# Antibody variants against a response regulator receiver protein

The target was a response regulator receiver protein from Desulfonatronovibrionaceae.

Target (residues unprefixed): MARVLIVEDSVFQRTILKRIVQQSGHEAVEAASGREGLRKIDELQPDLILLDLLMPDINGFQVLQVLESKHVKTPVVVVTADVQETTRQKCQEHGVVELVNKPVNDEKMFEVLNNHLGSR

Starting antibody Fv (heavy chain H:, light chain L:, each numbered sequentially): VH: EVQLVQSGAEVKKPGASVKVSCKASGYTDTDYPYHWVRQAPGQGLEWIGGIVPENGDTYYRRKFQGRVTMTADTSTSTVYMELSSLRSEDTAVYYCARVDSEGPYLEYPIAYWGQGTLVTVSS VL: DVQVTQSPSSLSASVGDRVTITCRSSQSIPSSNLFDHLSWYLHKPGKAPQLLIYDAVLRQSGVPDRFSGSGSGTDFTLTISSLQPEDFATYYCLQQQPGSSTFGQGTKVEIK

Co-folded model of the target and the binder:
Amino acid sequence: MARVLIVEDSVFQRTILKRIVQQSGHEAVEAASGREGLRKIDELQPDLILLDLLMPDINGFQVLQVLESKHVKTPVVVVTADVQETTRQKCQEHGVVELVNKPVNDEKMFEVLNNHLGSR
Amino acid sequence: EVQLVQSGAEVKKPGASVKVSCKASGYTDTDYPYHWVRQAPGQGLEWIGGIVPENGDTYYRRKFQGRVTMTADTSTSTVYMELSSLRSEDTAVYYCARVDSEGPYLEYPIAYWGQGTLVTVSS
Amino acid sequence: DVQVTQSPSSLSASVGDRVTITCRSSQSIPSSNLFDHLSWYLHKPGKAPQLLIYDAVLRQSGVPDRFSGSGSGTDFTLTISSLQPEDFATYYCLQQQPGSSTFGQGTKVEIK
């Protein structure tokens, strides 16, 4: 059982991701903003971060910048509606372990959670 | 977008007091901390103190402790700084500034600045 | 009290130059905090200060990408990759602690 932090400003999207994380047998922790997300990363030391890029102040790219500057090793999976190839490249440059496009598919997310949680 | 509008320039004699106002306009939510910063001629920026209007907490740089009072009127989205026992070295432009985010955290980034208020202290 | 020292105090540069300004604080935020609370400001006479960089590395909305910040703990750097005519100004770092804030002494960037 792992702790998964969900950083997403949409109540609807957070509810979907929370359900999927809990159905996978993991603890879900929510943050409604990038600033709240960073605080909870610091306080709770999650095992995995599910991060939306498209948020108002602080956005997901800014969260990635802070994590990189602080050498935080926690794996980050980006879950976003932004399908641009430049977004994929930027995520790779920040060491994001996987990018998942919205709308979120339950089976895809179960696979993603399994792949990035554990001894890998 | 918030705009911070400060009261006009003041000319004071040594020993007097000055009270500068700073009114937030546009979208006006009073849950934000405010800072006061000054710049004397030929000098750098100097932090004076800050106020958290939500709970009324104030924080003053030690140099100004006892001479400065910061207050807030949340009903008008206005904060005030009063500096007493003025000296010639208090001649400066005084800025109010607001943090970028809601909450009681004075250490949030200072993003919005007033136009500045010139206070001149002369005999 | 936190002491904040900028280096250099002034510099002369030409349009197109790369400019680097450093800021050193006598105290850091505890290492378990993801927030450095270190900001960079641009200030021109007769104008209000302008926030450029916050939390050491984050560029404020509307600030050109030639401005970047780096560092953590006690040592921080502002870099201007290619100086423009509007960038001749005085630059300040600001370190914020709960209940206090301290500006560096400023770095004046002048035209050569």
């Amino acid at each position: 059982m792992a702790r998964v932090l969900i950083v997403e400003d949409s109540v609807f999207q957070r509810t979907i991701l929370k359900r999927i994380v809990q159905q996978s047998g993991h603890e879900a922790v929510e943050a409604a903003s990038g600033r709240e997300g960073l605080r909870k990363i610091d306080e709770l030391q999650p095992d995995l971060i599910l991060l939306d890029l498209l948020m108002p102040d602080i956005n997901g790219f800014q969260v990635l910048q802070v994590l990189e500057s602080k050498h935080v090793k926690t794996p980050v999976v980006v879950v976003t509606a932004d399908v641009q190839e430049t977004t994929r490249q930027k995520c790779q440059e920040h060491g994001v372990v996987e990018l998942v496009n919205k709308p979120v598919n339950d089976e895809k997310m179960f696979e993603v959670l399994n792949n990035h949680l554990g001894s890998r | 977008e918030v705009q911070l509008v400060q009261s006009g320039a003041e000319v004071k004699k040594p020993g007097a007091s000055v009270k500068v106002s700073c009114k937030a306009s546009g979208y006006t939510d009073t849950d934000y901390p405010y800072h006061w910063v000054r710049q004397a001629p030929g000098q750098g920026l100097e932090w004076i103190g800050g106020i958290v209007p939500e709970n009324g907490d104030t924080y003053y740089r030690r140099k100004f402790q006892g001479r400065v009072t910061m207050t807030a009127d949340t009903s008008t989205s206005t904060v005030y700084m009063e500096l007493s026992s003025l000296r010639s070295e208090d001649t400066a432009v005084y800025y109010c500034a607001r943090v970028d985010s809601e909450g009681p955290y004075l250490e949030y980034p200072i993003a919005y600045w007033g136009q500045g208020t010139l206070v001149t202290v002369s005999s | 009290d936190v002491q904040v020292t900028q280096s250099p105090s002034s510099l002369s540069a030409s349009v197109g130059d790369r400019v680097t300004i450093t800021c050193r604080s006598s105290q850091s935020i505890p290492s378990s905090n993801l927030f450095d609370h270190l900001s960079w400001y641009l200030h021109k006479p007769g104008k209000a200060p302008q926030l450029l960089i916050y939390d050491a590395v984050l560029r404020q909305s509307g600030v050109p990408d030639r401005f970047s910040g780096s560092g953590s703990g006690t040592d921080f750097t502002l870099t201007i990759s290619s100086l423009q005519p509007e960038d001749f100004a005085t630059y300040y770092c600001l370190q914020q602690q709960p209940g206090s804030s301290t500006f560096g002494q400023g770095t004046k960037v002048e035209i050569k």

However plausible, all structures and binding effects here were computed, not measured.

## 1. L:Asn33Ser/L:Val57Ile

L:Asn33 grazed target residues Asp42 and Lys70. L:Val57 packed against Gln65 and Ser69, with a backbone hydrogen bond to Gln65. The variant was predicted to associate far more readily than the starting design and became the incumbent, the base for further substitutions.

L:Ser33 remained peripheral, while L:Ile57 kept the Gln65 contacts and exchanged Ser69 for Val66. That more hydrophobic pairing may have helped, but neither substitution was tested alone.

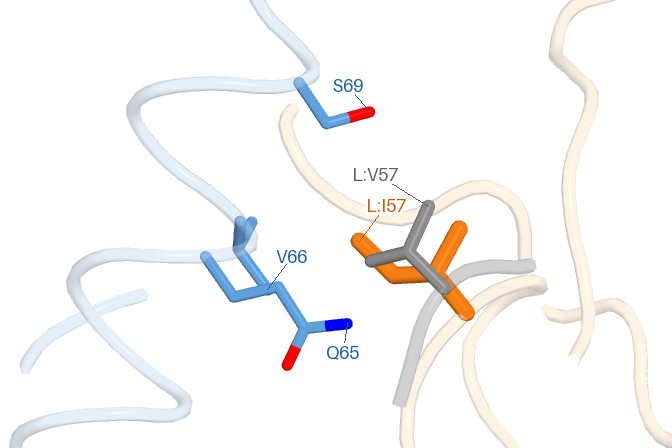
L:Val57Ile, old side chain gray and new orange, with target Gln65, Val66 and Ser69 in blue. In every panel, a dashed line is a polar contact in that particular model; the text follows the consensus of the predictions, so the two can differ.

## 2. L:Ser33Thr/L:Arg59Tyr

L:Ser33 brushed Asp42 and Lys70, and L:Arg59 made a backbone hydrogen bond to Gln62. What this pair did was reduce predicted binding, so the incumbent stayed.

Both new residues kept those contacts, and L:Phe35 gained packing against Arg35. The contacts did not explain the decline.

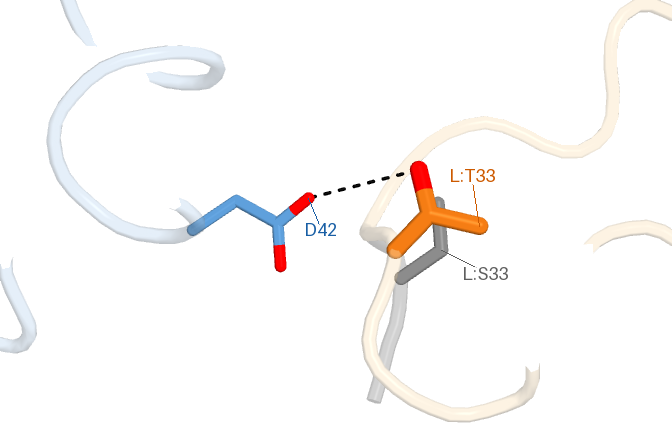
L:Ser33Thr beside target Asp42.

## 3. L:Phe35Asp

L:Phe35 rested against Leu38 and Arg39. On this prediction, aspartate would make binding weaker, and it was not kept.

L:Asp35 formed a salt bridge with Arg35, and L:Tyr54 gained a hydrogen bond to Gln62. These polar gains apparently could not repay the lost nonpolar packing.

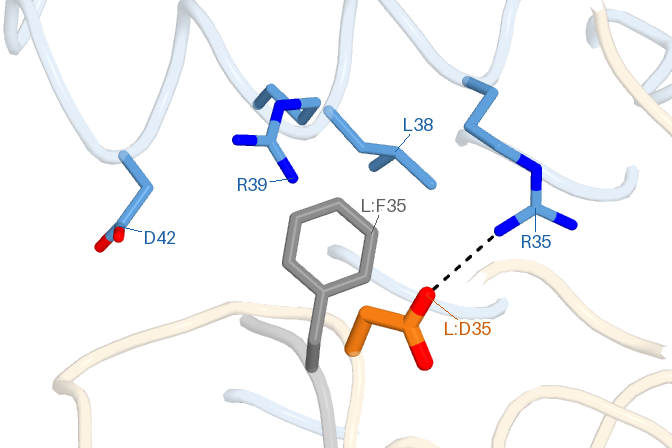
L:Phe35Asp with target Arg35, Leu38 and Arg39.

## 4. L:Phe35Trp/L:Asp36Ile

L:Phe35 lay against Leu38 and Arg39, while L:Asp36 formed a salt bridge with Lys70. The pair was worth a look because it greatly impaired predicted binding. It was dropped.

The variant could not be placed reliably on the target. Added bulk, the lost charge pair or both may have been responsible.

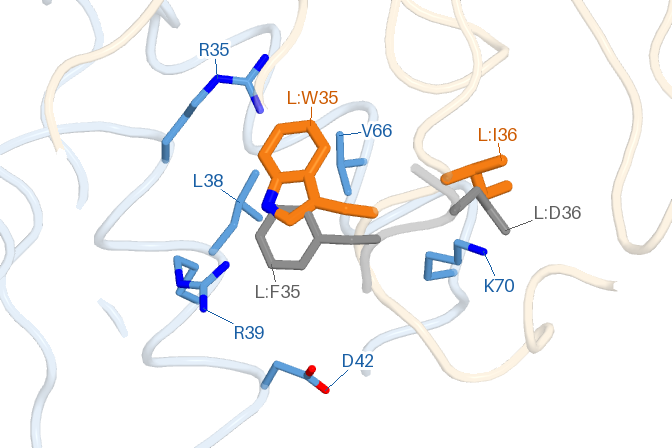
L:Phe35Trp/L:Asp36Ile with target Leu38, Arg39 and Lys70.

## 5. L:Leu34Arg/L:Tyr54Trp

L:Leu34 contacted Leu38, Ile41, Asp42 and Lys70, and the framework residue L:Tyr54 leaned on Ile58. Predicted binding trailed far behind that of the incumbent, which stayed.

No trustworthy binding geometry emerged. Arginine may have been costly to bury beside Leu38 and Ile41, or tryptophan too large beside Ile58.

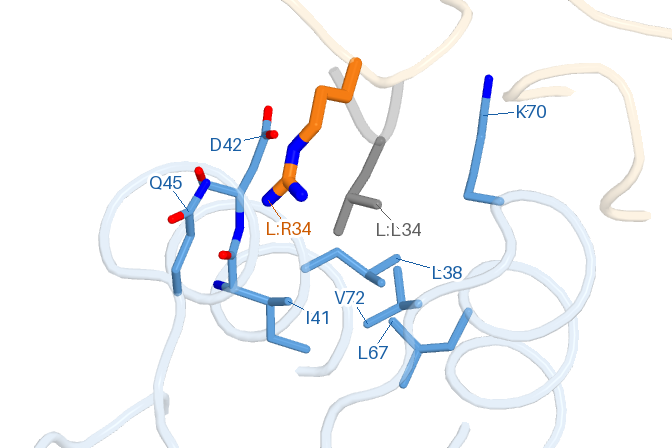
L:Leu34Arg overlaid on the earlier design's pose, with target Leu38, Ile41, Asp42 and Lys70.

## 6. L:Leu58Trp

L:Leu58 sat against the helical residues Gln62, Gln65 and Val66. Of incumbent and variant, the better predicted binder was the incumbent, by far.

The variant's position on the target was uncertain. A bulky indole probably could not fit where leucine met the helix.

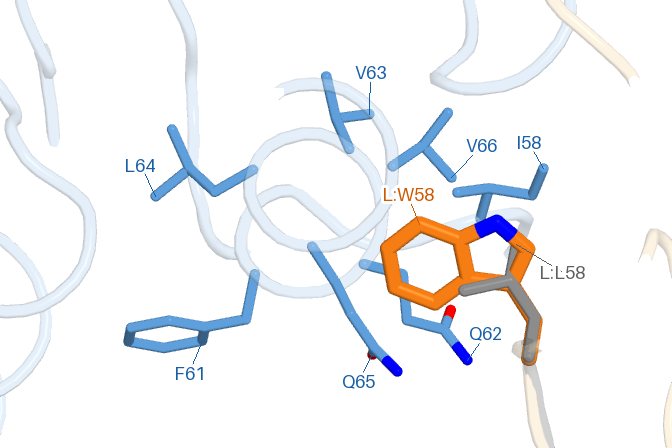
L:Leu58Trp overlaid on the earlier design's pose, with target Gln62, Gln65 and Val66.

## 7. H:Asp100Leu/L:Phe35Leu

H:Asp100, in CDR-H3, formed a salt bridge with Arg35 but lay near the like-charged Asp57. L:Phe35 touched Leu38 and Arg39. The variant was predicted to associate more readily and became the incumbent.

H:Leu100 only skimmed Arg35 and Asp57, whereas L:Leu35 nestled against Leu38, Ile58 and Val66. L:Tyr54 gained a hydrogen bond to Gln62, and H:Tyr105 left Arg39. Relieved repulsion, a better hydrophobic fit or both could have outweighed the lost salt bridge.

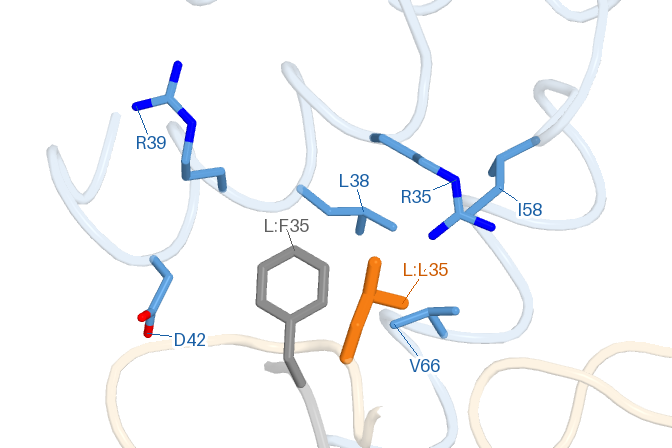
L:Phe35Leu with target Leu38, Arg39, Ile58 and Val66.

## 8. L:Ser32Gly/L:Leu34Phe

L:Ser32 grazed Asp42, and L:Leu34 packed against Leu38, Ile41, Asp42 and Val72. The effect of the pair was to reduce modelled binding, so it was discarded.

L:Gly32 made only glancing contacts, L:Phe34 traded Leu38 for Lys70, and H:Ser101 gained a hydrogen bond to Asp57. Glycine may have loosened CDR-L1, or the ring may have fitted less well than leucine.

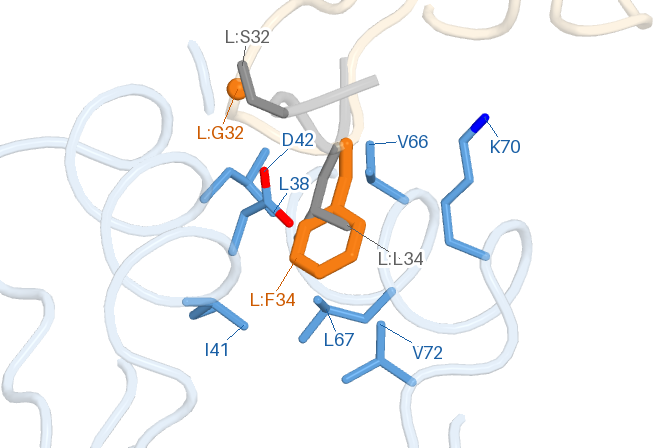
L:Ser32Gly/L:Leu34Phe with target Leu38, Ile41, Asp42 and Lys70.

## 9. L:Leu35Trp/L:Asp55Asn

L:Leu35 covered Leu38, Ile58 and Val66, while L:Asp55 made a salt bridge with Arg35. On this prediction, the substitutions would make binding much weaker, and the incumbent remained.

L:Trp35 exchanged Val66 for Arg35, and L:Asn55 merely brushed Val66. H:Pro109 lost its packing on Arg35, as did L:Leu58 on Ile58. Crowding and the missing salt bridge were both plausible causes.

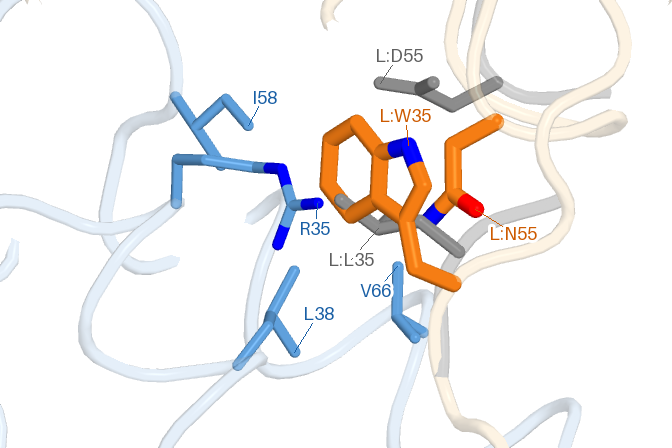
L:Leu35Trp/L:Asp55Asn with target Arg35, Leu38, Ile58 and Val66.

## 10. L:Ser32Lys/L:Asp36Tyr

L:Ser32 scarcely reached Asp42, and L:Asp36 paired with Lys70. The variant was notable for impairing predicted binding and was set aside.

L:Lys32 stayed marginal, while L:Tyr36 packed against Lys70 and hydrogen-bonded to it. H:Ser101 gained a bond to Asp57, but L:Leu35 lost Ile58. A neutral partner may have suited Lys70 less than a carboxylate, although L:Lys32 could have contributed.

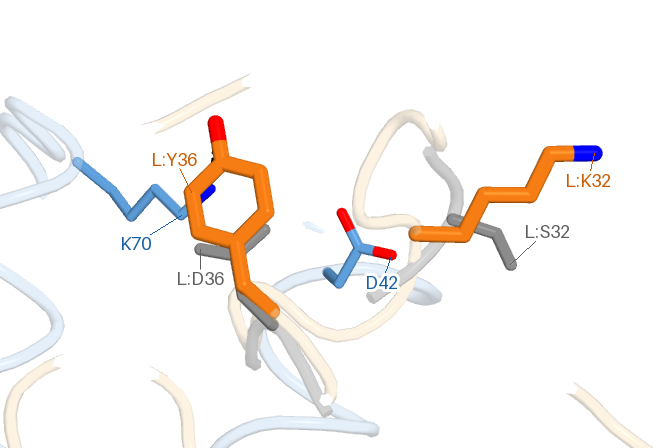
L:Ser32Lys/L:Asp36Tyr with target Asp42 and Lys70.

## 11. L:Asp55Glu

L:Asp55, in CDR-L2, held Arg35 through a salt bridge. The variant's predicted binding surpassed that of the incumbent, which it replaced.

L:Glu55 kept the bridge. Asp57 gained packing from H:Leu100 and hydrogen bonds from H:Ser101 and L:Tyr54, while H:Pro109 lost Arg35 and L:Leu34 lost Leu38. The extra methylene perhaps preserved the charge pair while letting both chains settle around Asp57.

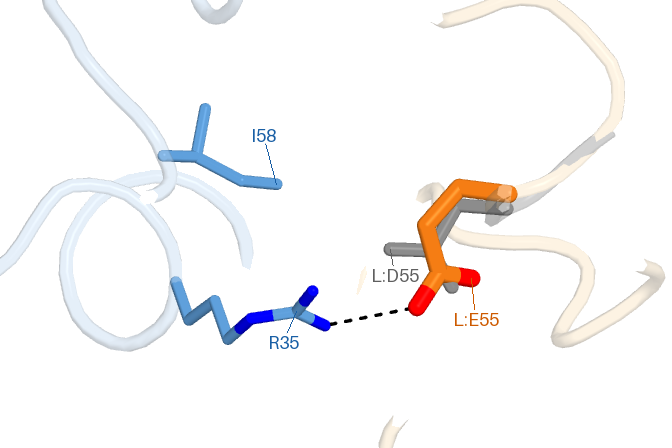
L:Asp55Glu with target Arg35 and Ile58.

## 12. L:Tyr54Phe

L:Tyr54 hydrogen-bonded to Asp57 and Gln62 and packed against Asp57. Of incumbent and variant, neither was clearly the better predicted binder, so tyrosine stayed.

L:Phe54 packed against Ile58 instead. H:Pro109 regained Arg35, and H:Leu100 lost Asp57. The hydroxyl's bonds may have added little, or the new packing compensated.

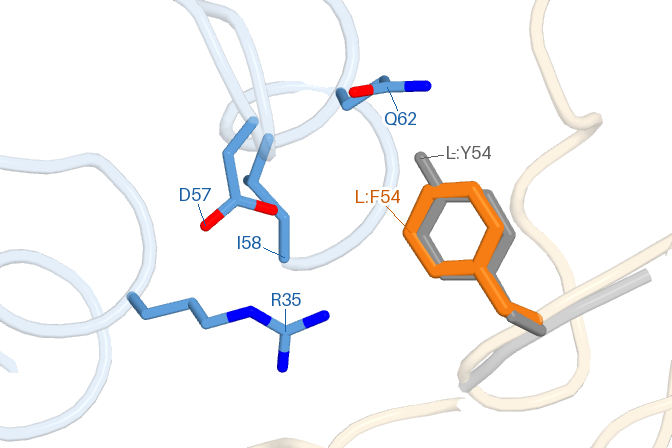
L:Tyr54Phe with target Asp57, Ile58 and Gln62.

## 13. H:Ser101Phe

H:Ser101 made a hydrogen bond to Asp57, in a target loop. The variant was expected to associate less readily than the incumbent and was not retained.

H:Phe101 lay against Arg35 and Asp57, and Asp57 lost its H:Leu100 packing and L:Tyr54 bond. L:Leu34 regained Leu38, while L:Leu35 swapped Val66 for Arg35. Covering a carboxylate while removing its hydrogen bonds was probably costly.

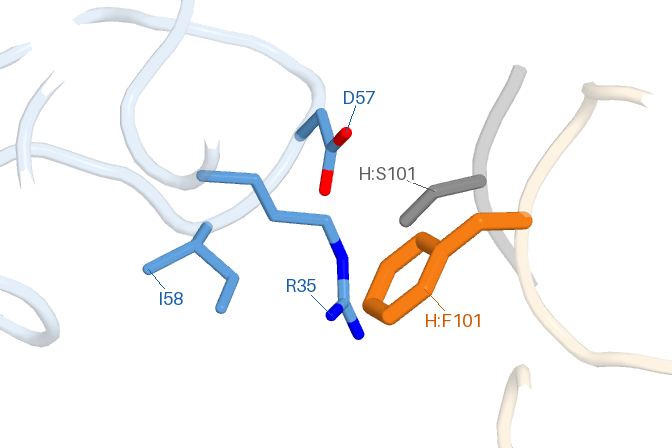
H:Ser101Phe with target Arg35, Asp57 and Ile58.

## 14. L:Ser32Asn/L:Leu35Gln

L:Ser32 skimmed Arg39, Asp42 and Glu43, and L:Leu35 sat against Leu38, Ile58 and Val66. What the pair did was lower predicted binding, leaving the incumbent in place.

L:Asn32 grazed Asp42. L:Gln35 hydrogen-bonded to Arg35 but kept only Leu38 of its hydrophobic partners. H:Pro109 gained Arg35, and L:Ser33 lost Arg39. As with aspartate, a polar residue at L:35 seemed a poor trade, though its effect was not isolated here.

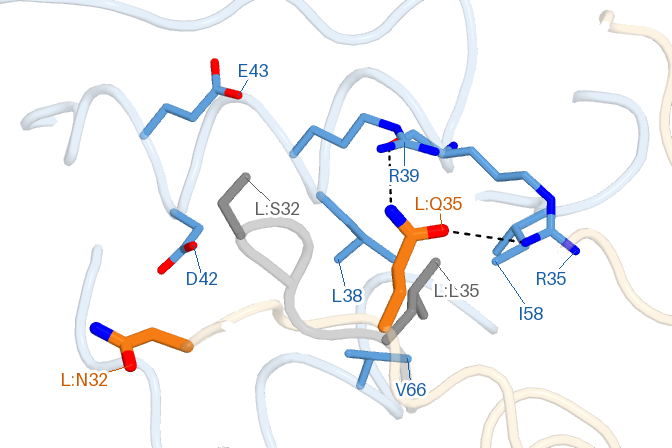
L:Ser32Asn/L:Leu35Gln with target Arg35, Leu38, Asp42, Ile58 and Val66.

## 15. L:Leu34Trp/L:Leu58Gln

L:Leu34 touched Ile41 and Asp42, while L:Leu58 spanned Ile58, Gln62, Gln65 and Val66. On this prediction, the pair would make binding far weaker, so the incumbent stood.

L:Trp34 added Leu67, Lys70 and Val72, but L:Gln58 retained only Gln62, now with a hydrogen bond. L:Leu35 lost Ile58 and Val66, and L:Ile57 lost its bond to Gln65. Tryptophan's wider reach apparently could not offset the lost hydrophobic packing.

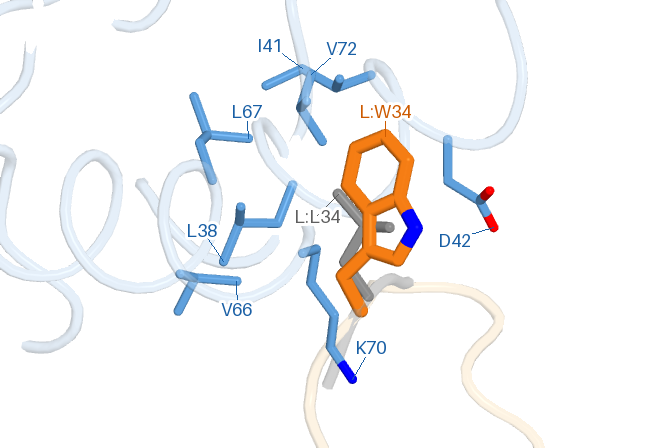
L:Leu34Trp with target Ile41, Asp42, Leu67, Lys70 and Val72.

## What the predictions favored

Variant 11 was best overall, with far better predicted binding than the start. It carried H:Asp100Leu/L:Asn33Ser/L:Phe35Leu/L:Asp55Glu/L:Val57Ile.

Final design: VH: EVQLVQSGAEVKKPGASVKVSCKASGYTDTDYPYHWVRQAPGQGLEWIGGIVPENGDTYYRRKFQGRVTMTADTSTSTVYMELSSLRSEDTAVYYCARVLSEGPYLEYPIAYWGQGTLVTVSS VL: DVQVTQSPSSLSASVGDRVTITCRSSQSIPSSSLLDHLSWYLHKPGKAPQLLIYEAILRQSGVPDRFSGSGSGTDFTLTISSLQPEDFATYYCLQQQPGSSTFGQGTKVEIK

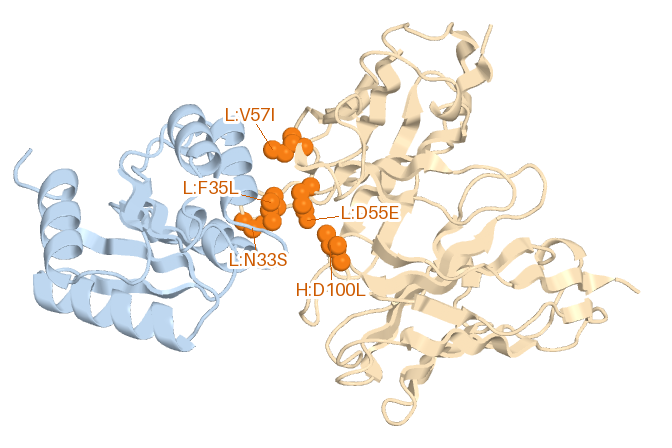
The final complex, target pale blue and binder pale orange, with side chains that differ from the start as orange spheres.

The predictions favored medium-sized aliphatic side chains on the target's Leu38, Ile58 and Val66 patch: leucine at L:35 and L:58, and possibly isoleucine at L:57, with L:Leu34 alongside on Ile41. Around this patch, they favored glutamate at L:55 for Arg35, aspartate at L:36 for Lys70, and a small hydrogen-bond donor at H:101 for Asp57, perhaps helped by an uncharged H:100. Either tyrosine or phenylalanine served at L:54.

They disfavored tryptophan at L:58, aspartate at L:35 and phenylalanine at H:101. Paired substitutions also argued, less directly, against larger residues at L:34, tryptophan at L:35, glutamine at L:35 or L:58, and removing either light-chain salt bridge.